# Reading an Agenet domain interface, mutation by mutation

The most distinctive residue of this site is a phenylalanine in a loop, directly after a run of acidic residues and a glycine. A binder here has to deal with greasy and negatively charged surface side by side. The target is an Agenet domain-containing protein from Pentapetalae, and the binder is a 66-residue minibinder.

Target sequence: MTTSEDEQSKVSCNKGRFMKGDLVEVCSDEDGFQGAWFAATVIEQVSSGNLMIQYKSLRNDEDTDFLTEVVDSNHIRPHPGQEAVDHYRELEEVDALYNDGWWVGVISKVIGKQKYEVYFRGTDEEMVFKQSDLRRHQEWISGKWVSSNLVDIFKK

That phenylalanine is the target's Phe33, preceded by Glu30, Asp31 and Gly32. Around it lie the target's Phe38, Tyr55, Leu58 and Trp103, with more acid at Asp61, Asp63, Glu69 and Glu125.

Starting binder sequence: RKIELEELSKAWLRILAGRFLPEEFRERVRAAKTKEEIIALFREAREASKGTILRRRLDRHFVFEQ

Here is the predicted structure of the unmutated complex.
């Protein structure tokens, strides 16, 4: 029975605990926010499964400080970190930094000089981004980072 | 479920306005002091976009009728 290592891994990974000061990303289930993640810092745990976070760029209604919200753990993931990327290819899924959020899109054209055209299915538009405003798209599933499946892109 | 604009904070309304409204609204969105002003910009854009792809996108995602 291999439960000891599995339980250690399960406790470590599946608890997925976020601590005060952790850099995280927050999402929403609302239709207009599909595929978007917004950077935030964990402020405190409010209750089991609910965290108060402060956004790194979204401000409160008074524009006096960064917005804070209580979010459940199903709408939080760790910040995926920064990785060095030499280049992106056409049809590669990326996140584009736009309007204070990371929005999922697909490379539709390699322009050159580290610039790319990105297609956004949700709004059916294309926009140009410099490489520094892009990152490889990843999914956070059951406590693990999972790469995009390019086959699903071609099925459409 | 379509988004009810009145339920969103000003910060979220600015994000959606930047994503959904035409570029000519950008400065007015930035200058808006209240969420009600941003909501009014959404309604103005919807009114001006009758019969266009923009109108369909707005009506697909947002509640405009009471």
């Amino acid at each position: 029975m291999t439960t000891s290592e599995d339980e250690q891994s399960k406790v470590s990974c599946n608890k997925g605990r976020f601590m005060k000061g952790d850099l995280v990303e927050v999402c929403s289930d609302e239709d207009g926010f599909q595929g978007a993640w917004f950077a935030a810092t964990v402020i405190e745990q409010v209750s089991s499964g609910n965290l108060m976070i402060q956004y790194k760029s979204l401000r409160n209604d008074e524009d006096t400080d960064f917005l804070t919200e209580v979010v459940d753990s199903n709408h939080i993931r760790p910040h995926p970190g920064q990785e060095a990327v030499d280049h992106y290819r056409e049809l590669e899924e990326v996140d584009a930094l736009y309007n204070d959020g990371w929005w999922v899109g697909v490379i539709s054209k390699v322009i050159g000089k580290q610039k790319y055209e990105v297609y956004f299915r949700g709004t059916d538009e294309e926009m140009v981004f410099k490489q520094s405003d892009l990152r490889r798209h990843q999914e956070w599933i059951s406590g693990k980072w999972v790469s995009s499946n390019l086959v699903d892109i071609f099925k459409k | 479920r379509k988004i009810e604009l009145e339920e969103l904070s000003k910060a979220w309304l600015r994000i959606l306005a930047g994503r959904f409204l035409p570029e000519e609204f950008r400065e007015r969105v930035r200058a808006a002091k209240t969420k009600e002003e941003i909501i009014a910009l959404f309604r103005e854009a919807r009114e001006a976009s009758k019969g266009t792809i923009l109108r369909r996108r707005l009506d697909r995602h947002f509640v405009f009728e009471q």

No lab measurement was made: the structures were predicted, and each effect was called from a structure prediction model's own score for the interface. The starting binder had no reliably predicted placement on the target. It served as the first parent sequence, and a variant replaced the parent only when it was predicted to be better.

## Step 1: I3H, L16E, R60H

I3H (N-terminal loop), L16E (helix 1) and R60H (helix 4) were made together, and the variant underperformed the parent sequence in silico. L16E swapped a greasy side chain for a negative one, a poor match for an acidic target, which may have contributed. With no dependable pose before or after, no contact could confirm that.

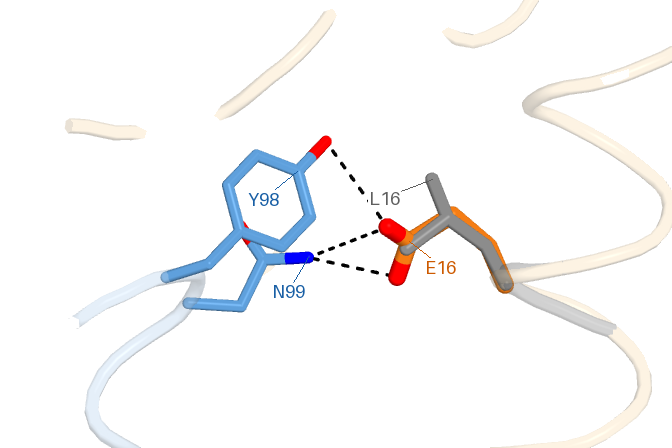
L16E, with the old side chain in gray, the new one in orange and the target's Tyr98 and Asn99 in blue; the old binder is laid onto the new pose. Dashes in these pictures mark polar contacts in a single prediction; the discussion ignores those that don't recur across predictions.

## Step 2: A11K, I15Q

A11K and I15Q, both in helix 1, left computed binding about where it was, so the parent sequence stayed. Both mutations replaced nonpolar side chains with polar ones. The binder's placement remained uncertain, so the contacts could not say why this made so little difference.

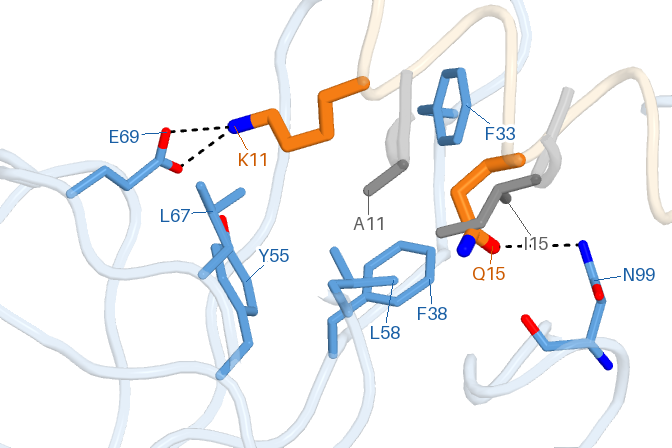
I15Q and A11K, drawn near target residues including Phe33, Phe38, Leu58 and Asn99.

## Step 3: R19L, F20T

With R19L and F20T, neighbors near the end of helix 1, predicted affinity was lower, and the parent sequence was kept. One mutation removed a positive charge and the other an aromatic ring. Losing the charge may have hurt against such an acidic target, but no trustworthy contacts were available to test the idea.

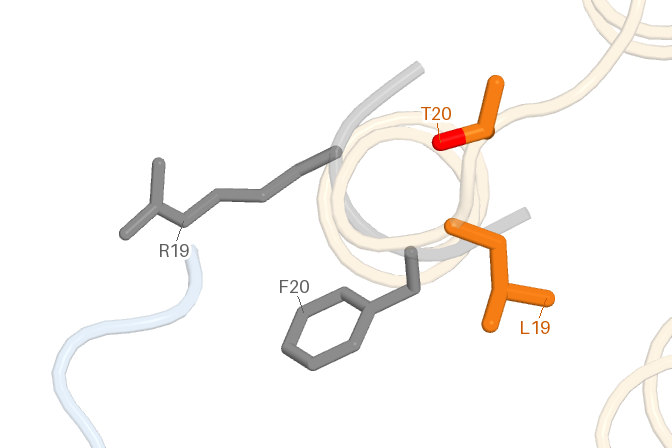
R19L and F20T, with the old binder laid onto the new pose and no target residue close enough to be drawn.

## Step 4: A11T, I15M, R60F

A11T and I15M in helix 1, joined by R60F in helix 4, were predicted to weaken binding. The parent sequence carried on. R60F gave up a positive charge, a plausible cost here, though the three mutations were not separated and neither version had a settled pose.

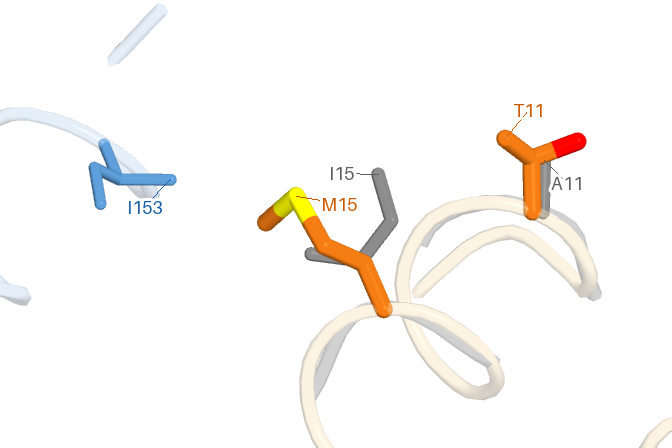
I15M and A11T, with the old binder laid onto the new pose and the target's Ile153 drawn.

## Step 5: A11V, R57Y, R60Y

A11V, R57Y and R60Y sent computed binding down, and the parent sequence was retained. The last two, both in helix 4, replaced positive charges with neutral aromatic rings. That may have sacrificed attraction to the target's acids, but the model gave no firm interface in which to see it.

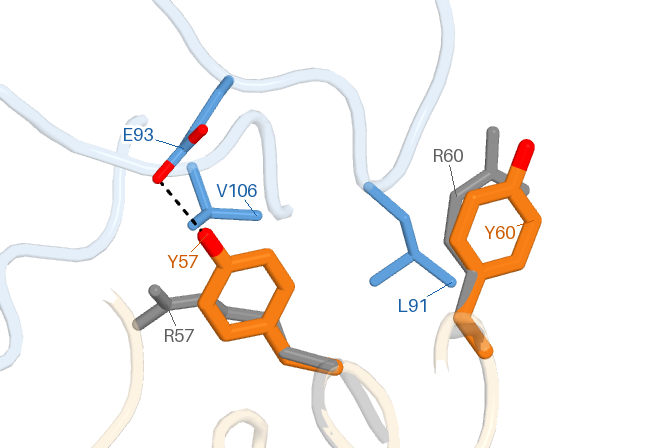
R57Y and R60Y, with the old binder laid onto the new pose and the target's Leu91, Glu93 and Val106 drawn.

## Step 6: I15L, G18N

I15L and G18N, both in helix 1, underperformed in silico, so neither was carried forward. I15L kept the side chain greasy and changed only its shape, while G18N added a polar side chain where there had been none. Without a reliable pose, the loss could not be assigned to either.

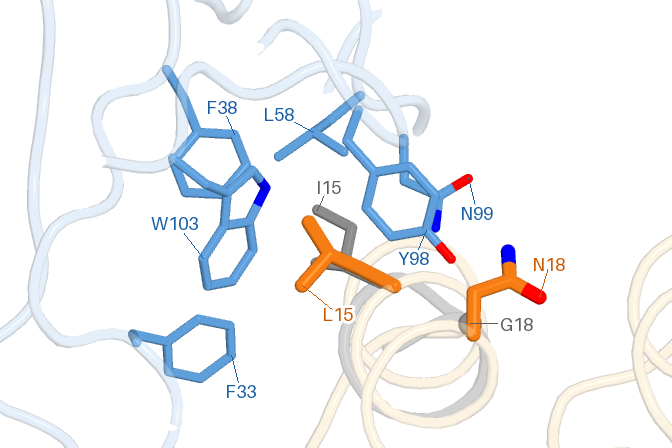
I15L and G18N, drawn near target residues including Phe33, Phe38, Asn99 and Trp103.

## Step 7: S9N, R19I

S9N, in the loop before helix 1, and R19I, within that helix, came out with lower predicted affinity. The parent sequence stood. R19I, like R19L earlier, exchanged a positive charge for a greasy side chain, which may be the costlier change. Again, the model offered no dependable contacts.

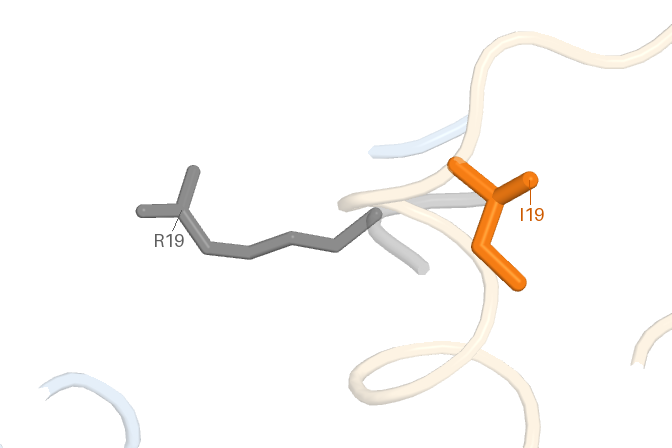
R19I, with the old binder laid onto the new pose and no target residue close enough to be drawn.

## Step 8: G18N, E23R

G18N in helix 1 and E23R in helix 2 outperformed the parent sequence by a wide margin in silico, and the pair became the new parent. The binder now had a confident predicted placement. Its Asn18 hydrogen-bonded to the target's Asn99, and its Arg23 came just within reach of the target's Glu125. Replacing a negative charge with a positive one near that acid probably helped. G18N had lost alongside I15L, so it cannot be given the credit by itself.

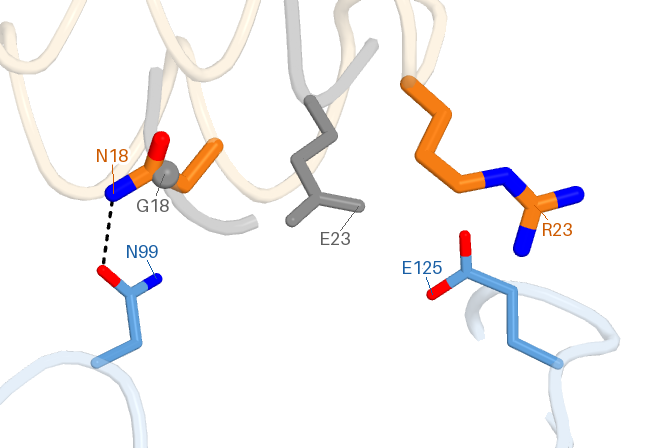
G18N and E23R, with the target's Asn99 and Glu125.

## Step 9: L16F, F25Y

L16F in helix 1 and F25Y in helix 2 were predicted to weaken binding severely, and the parent sequence was kept. In the parent, the binder's Leu16 lay against the target's Phe33, while its Phe25 had no lasting contact with the target. The variant lost its confident placement altogether. The contacts do not show which mutation was responsible.

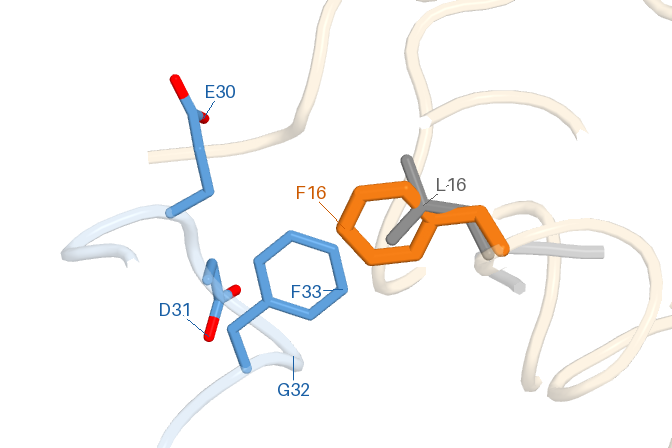
L16F, with the target's Glu30, Asp31, Gly32 and Phe33.

## Step 10: K10L, L16I

K10L and L16I, both in helix 1, lowered computed binding, and the parent sequence remained. The binder's Lys10 had formed a salt bridge with the target's Asp63, which an uncharged leucine could not do; that is the likeliest cost. The hydrogen bond from the backbone of residue 10 to Asp61 survived. Ile16 still packed against Phe33 and also touched Gly32.

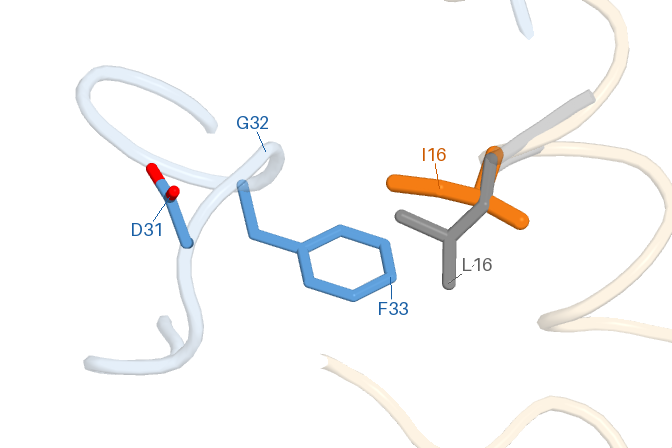
L16I, with the target's Asp31, Gly32 and Phe33.

## Step 11: L16F, H61M

L16F in helix 1 and H61M in helix 4 were predicted to strengthen binding, and both were carried forward. The binder's Phe16 kept the contact with the target's Phe33 and added one with Glu30; a larger, aromatic side chain probably suits that spot. Met61 rested on Asp31, as His61 had. Elsewhere, the binder's Ile15 gained Asp100 and its Phe20 gained Phe33, while Trp12 lost Leu67. The two mutations were not tested apart.

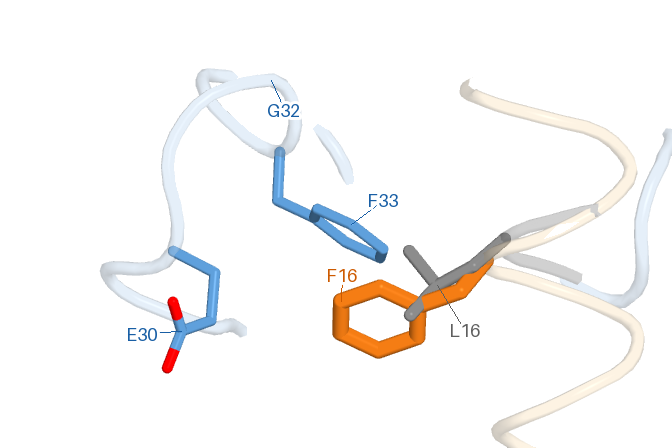
L16F, with the target's Glu30, Gly32 and Phe33.

## Step 12: K10Y, A11F, I15W

K10Y, A11F and I15W, all in helix 1, underperformed badly in silico, and the parent sequence was kept. The binder's Ile15 had been nestled among the target's Phe33, Phe38, Leu58, Asn99, Asp100 and Trp103, Ala11 had touched Leu58, and Lys10 had paired with Asp63. The confident pose vanished. Three bulky rings may simply have been too large for this contact surface.

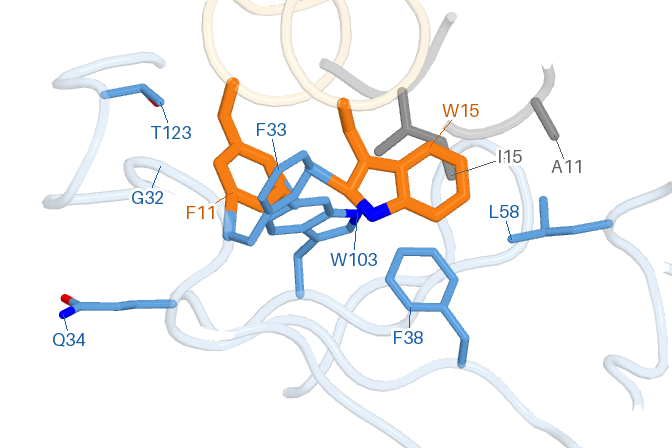
I15W and A11F, drawn near target residues including Phe33, Phe38, Leu58 and Trp103.

## Step 13: A11P, I15A

For A11P and I15A, again in helix 1, predicted affinity was far lower, so the parent sequence continued. Cutting isoleucine back to alanine removed much of the greasy side chain that had filled the space between the target's Phe33, Phe38, Leu58 and Trp103, a likely part of the loss. A11P may have added to it. No reliable interface remained.

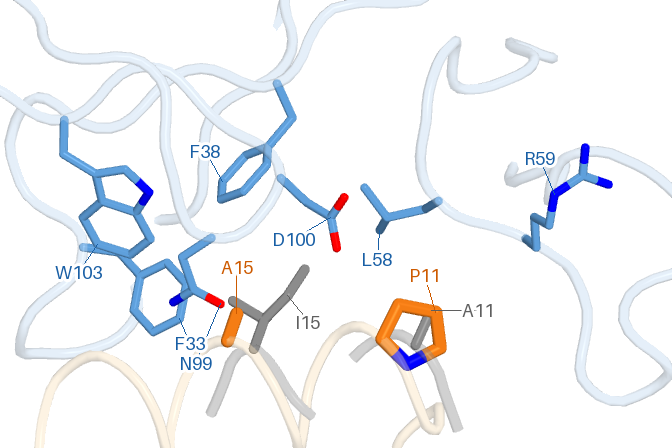
I15A and A11P, with the variant laid onto the earlier design's pose near target residues including Phe33, Leu58 and Trp103.

## Step 14: W12D, I15L, F16Y

W12D, I15L and F16Y caused a steep drop in computed binding, and none was kept. In the parent, the binder's Trp12 packed against the target's Phe38, Tyr55 and Leu58 and hydrogen-bonded to Glu69. An aspartate there would put a negative charge near greasy residues and another acid, a probable problem. The variant's placement was no longer dependable, so the shares of I15L and F16Y stay unknown.

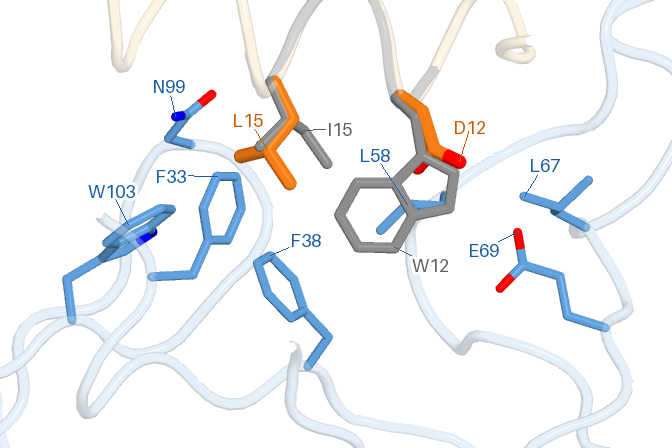
I15L and W12D, with the variant laid onto the earlier design's pose near target residues including Phe38, Leu58 and Glu69.

## Step 15: W12Y, R19D, K35N

W12Y and R19D in helix 1, with K35N in helix 3, were predicted to weaken binding greatly. The parent sequence stayed. Its Arg19 had hydrogen-bonded to the backbone of the target's Gly32 and packed on Gly32, Trp103 and Thr123; its Lys35 had only skimmed Asp61. Losing two positive charges and gaining a negative one probably suited this acidic target poorly. The confident pose was lost.

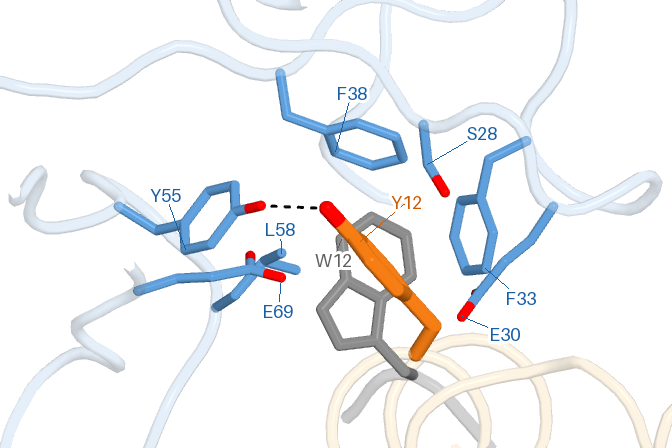
W12Y, drawn near target residues including Phe38, Tyr55, Leu58 and Glu69.

## Step 16: F20V, K50E, I53S

F20V in helix 1, K50E in a loop and I53S in helix 4 outperformed the parent sequence in silico, and all three were carried forward. The mutated positions do not explain the gain: Val20 lost Phe20's packing on the target's Gly32 and Phe33, and positions 50 and 53 had no steady target contact before or after. Elsewhere, the binder's Arg60 gained a salt bridge with Asp31 and its Arg19 reached Phe33, while Lys10 lost its packing on Asp61.

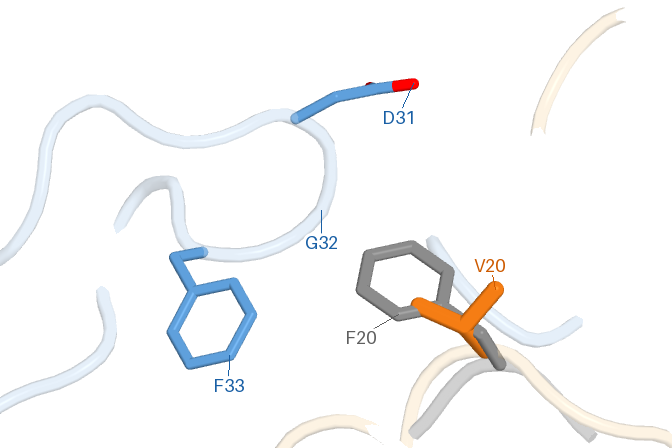
F20V, with the target's Asp31, Gly32 and Phe33.

## Step 17: F16L, R19M

F16L and R19M, both in helix 1, lowered predicted affinity, leaving the parent sequence in place. Leu16 held on to the target's Phe33 but lost Glu30. Met19 kept Trp103 and Thr123 but lost Phe33 and the hydrogen bond to Gly32's backbone, which its nonpolar side chain could not replace, a likely cost. The salt bridge between the binder's Arg60 and Asp31 also disappeared, despite new Trp12 contacts with Phe33 and Glu69.

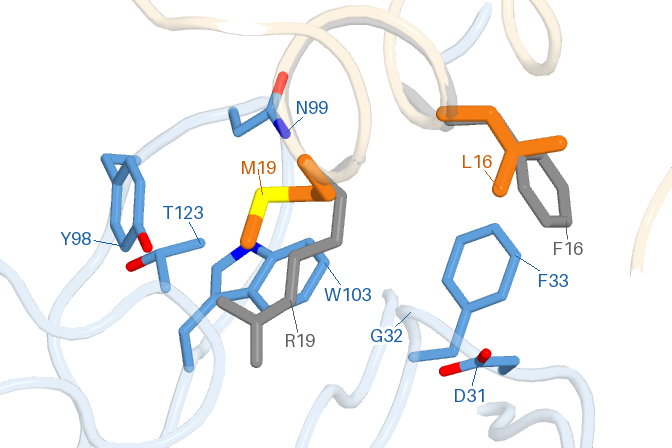
R19M and F16L, drawn near target residues including Gly32, Phe33, Trp103 and Thr123.

## Step 18: R14K, M61T

R14K in helix 1 and M61T in helix 4 sharply reduced computed binding, and the parent sequence was retained. Residue 14 kept its positive charge and its marginal contact with the target's Asn99. Thr61, however, no longer held the contact Met61 had made with Asp31, perhaps because it is smaller. The binder's Arg57 also lost its salt bridge with Asp31.

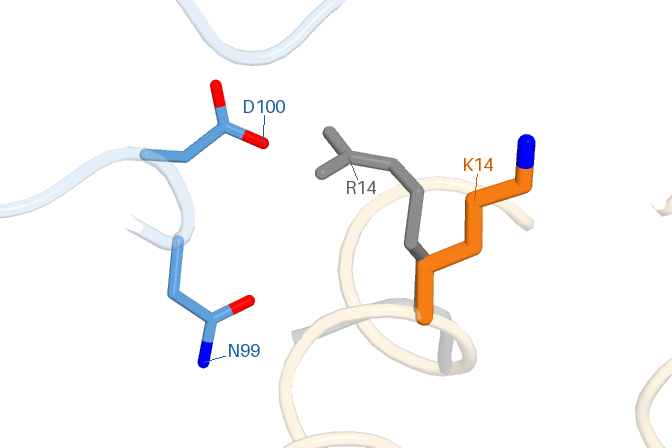
R14K, with the target's Asn99 and Asp100.

## Step 19: I15W, M61K

I15W in helix 1 and M61K in helix 4 were predicted to weaken binding drastically, and neither was kept. Tryptophan was probably too bulky for the spot where the binder's Ile15 met the target's Phe33, Phe38, Leu58 and Trp103. M61K placed a positive charge where Met61 had touched Asp31, yet that did not rescue the variant, which had no confident pose.

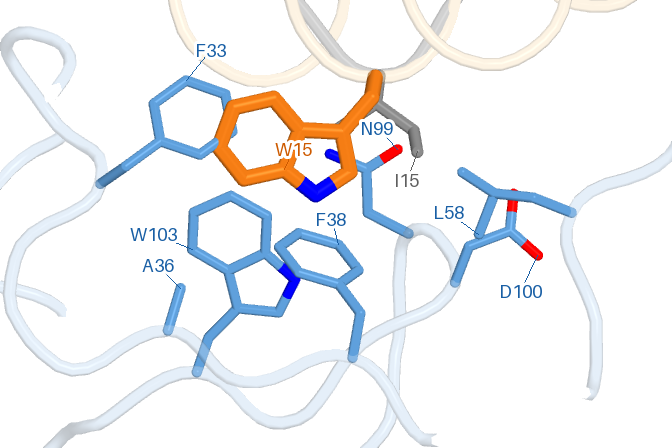
I15W, with the variant laid onto the earlier design's pose near target residues including Phe33, Phe38, Leu58 and Trp103.

## The overall best sequence

The best design was the parent sequence established at step 16. It carried G18N, E23R, L16F, H61M, F20V, K50E and I53S, and its predicted affinity was far higher than that of the starting binder.

Final binder sequence: RKIELEELSKAWLRIFANRVLPREFRERVRAAKTKEEIIALFREAREASEGTSLRRRLDRMFVFEQ

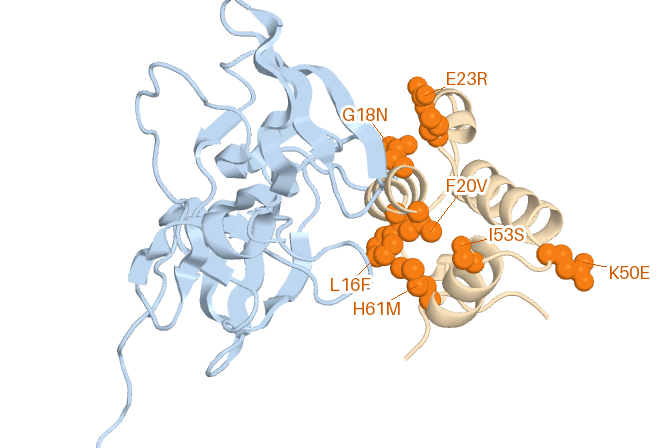
The whole final complex, with the target in pale blue, the binder in pale orange and the side chains that differ from the start as orange spheres.

## What this target wants from a binder

The predictions favored a first helix with a greasy face and positive charges around it. At its center, position 15 favored isoleucine: once a confident pose existed, every variant that replaced it, whether with something larger, smaller or similar in size, lost badly, though always alongside other mutations. Position 12 favored tryptophan, against the target's Phe38, Tyr55 and Leu58. Position 16 favored phenylalanine against Phe33, with the caution that L16F failed when paired with F25Y. Position 11 sat against Leu58, and no replacement for its small alanine improved the prediction.

Charge and polarity mattered around that core. Lys10 paired with the target's Asp63, and Lys35 with Asp61. Arg57 and Arg60 paired with Asp31, and Arg26 with Glu125. Arg19 is best kept, since all four replacements tried there were in losing variants. Asn18 suited Asn99, although its benefit was never isolated. Methionine at position 61 was favored over threonine and lysine, again only in combinations.

The things to avoid are negative charges facing this acidic surface, oversized rings at position 15, and the loss of arginines or lysines that pair with the target's acids. The gain from F20V, K50E and I53S is a reminder that some predicted improvements have no clear explanation in the contacts.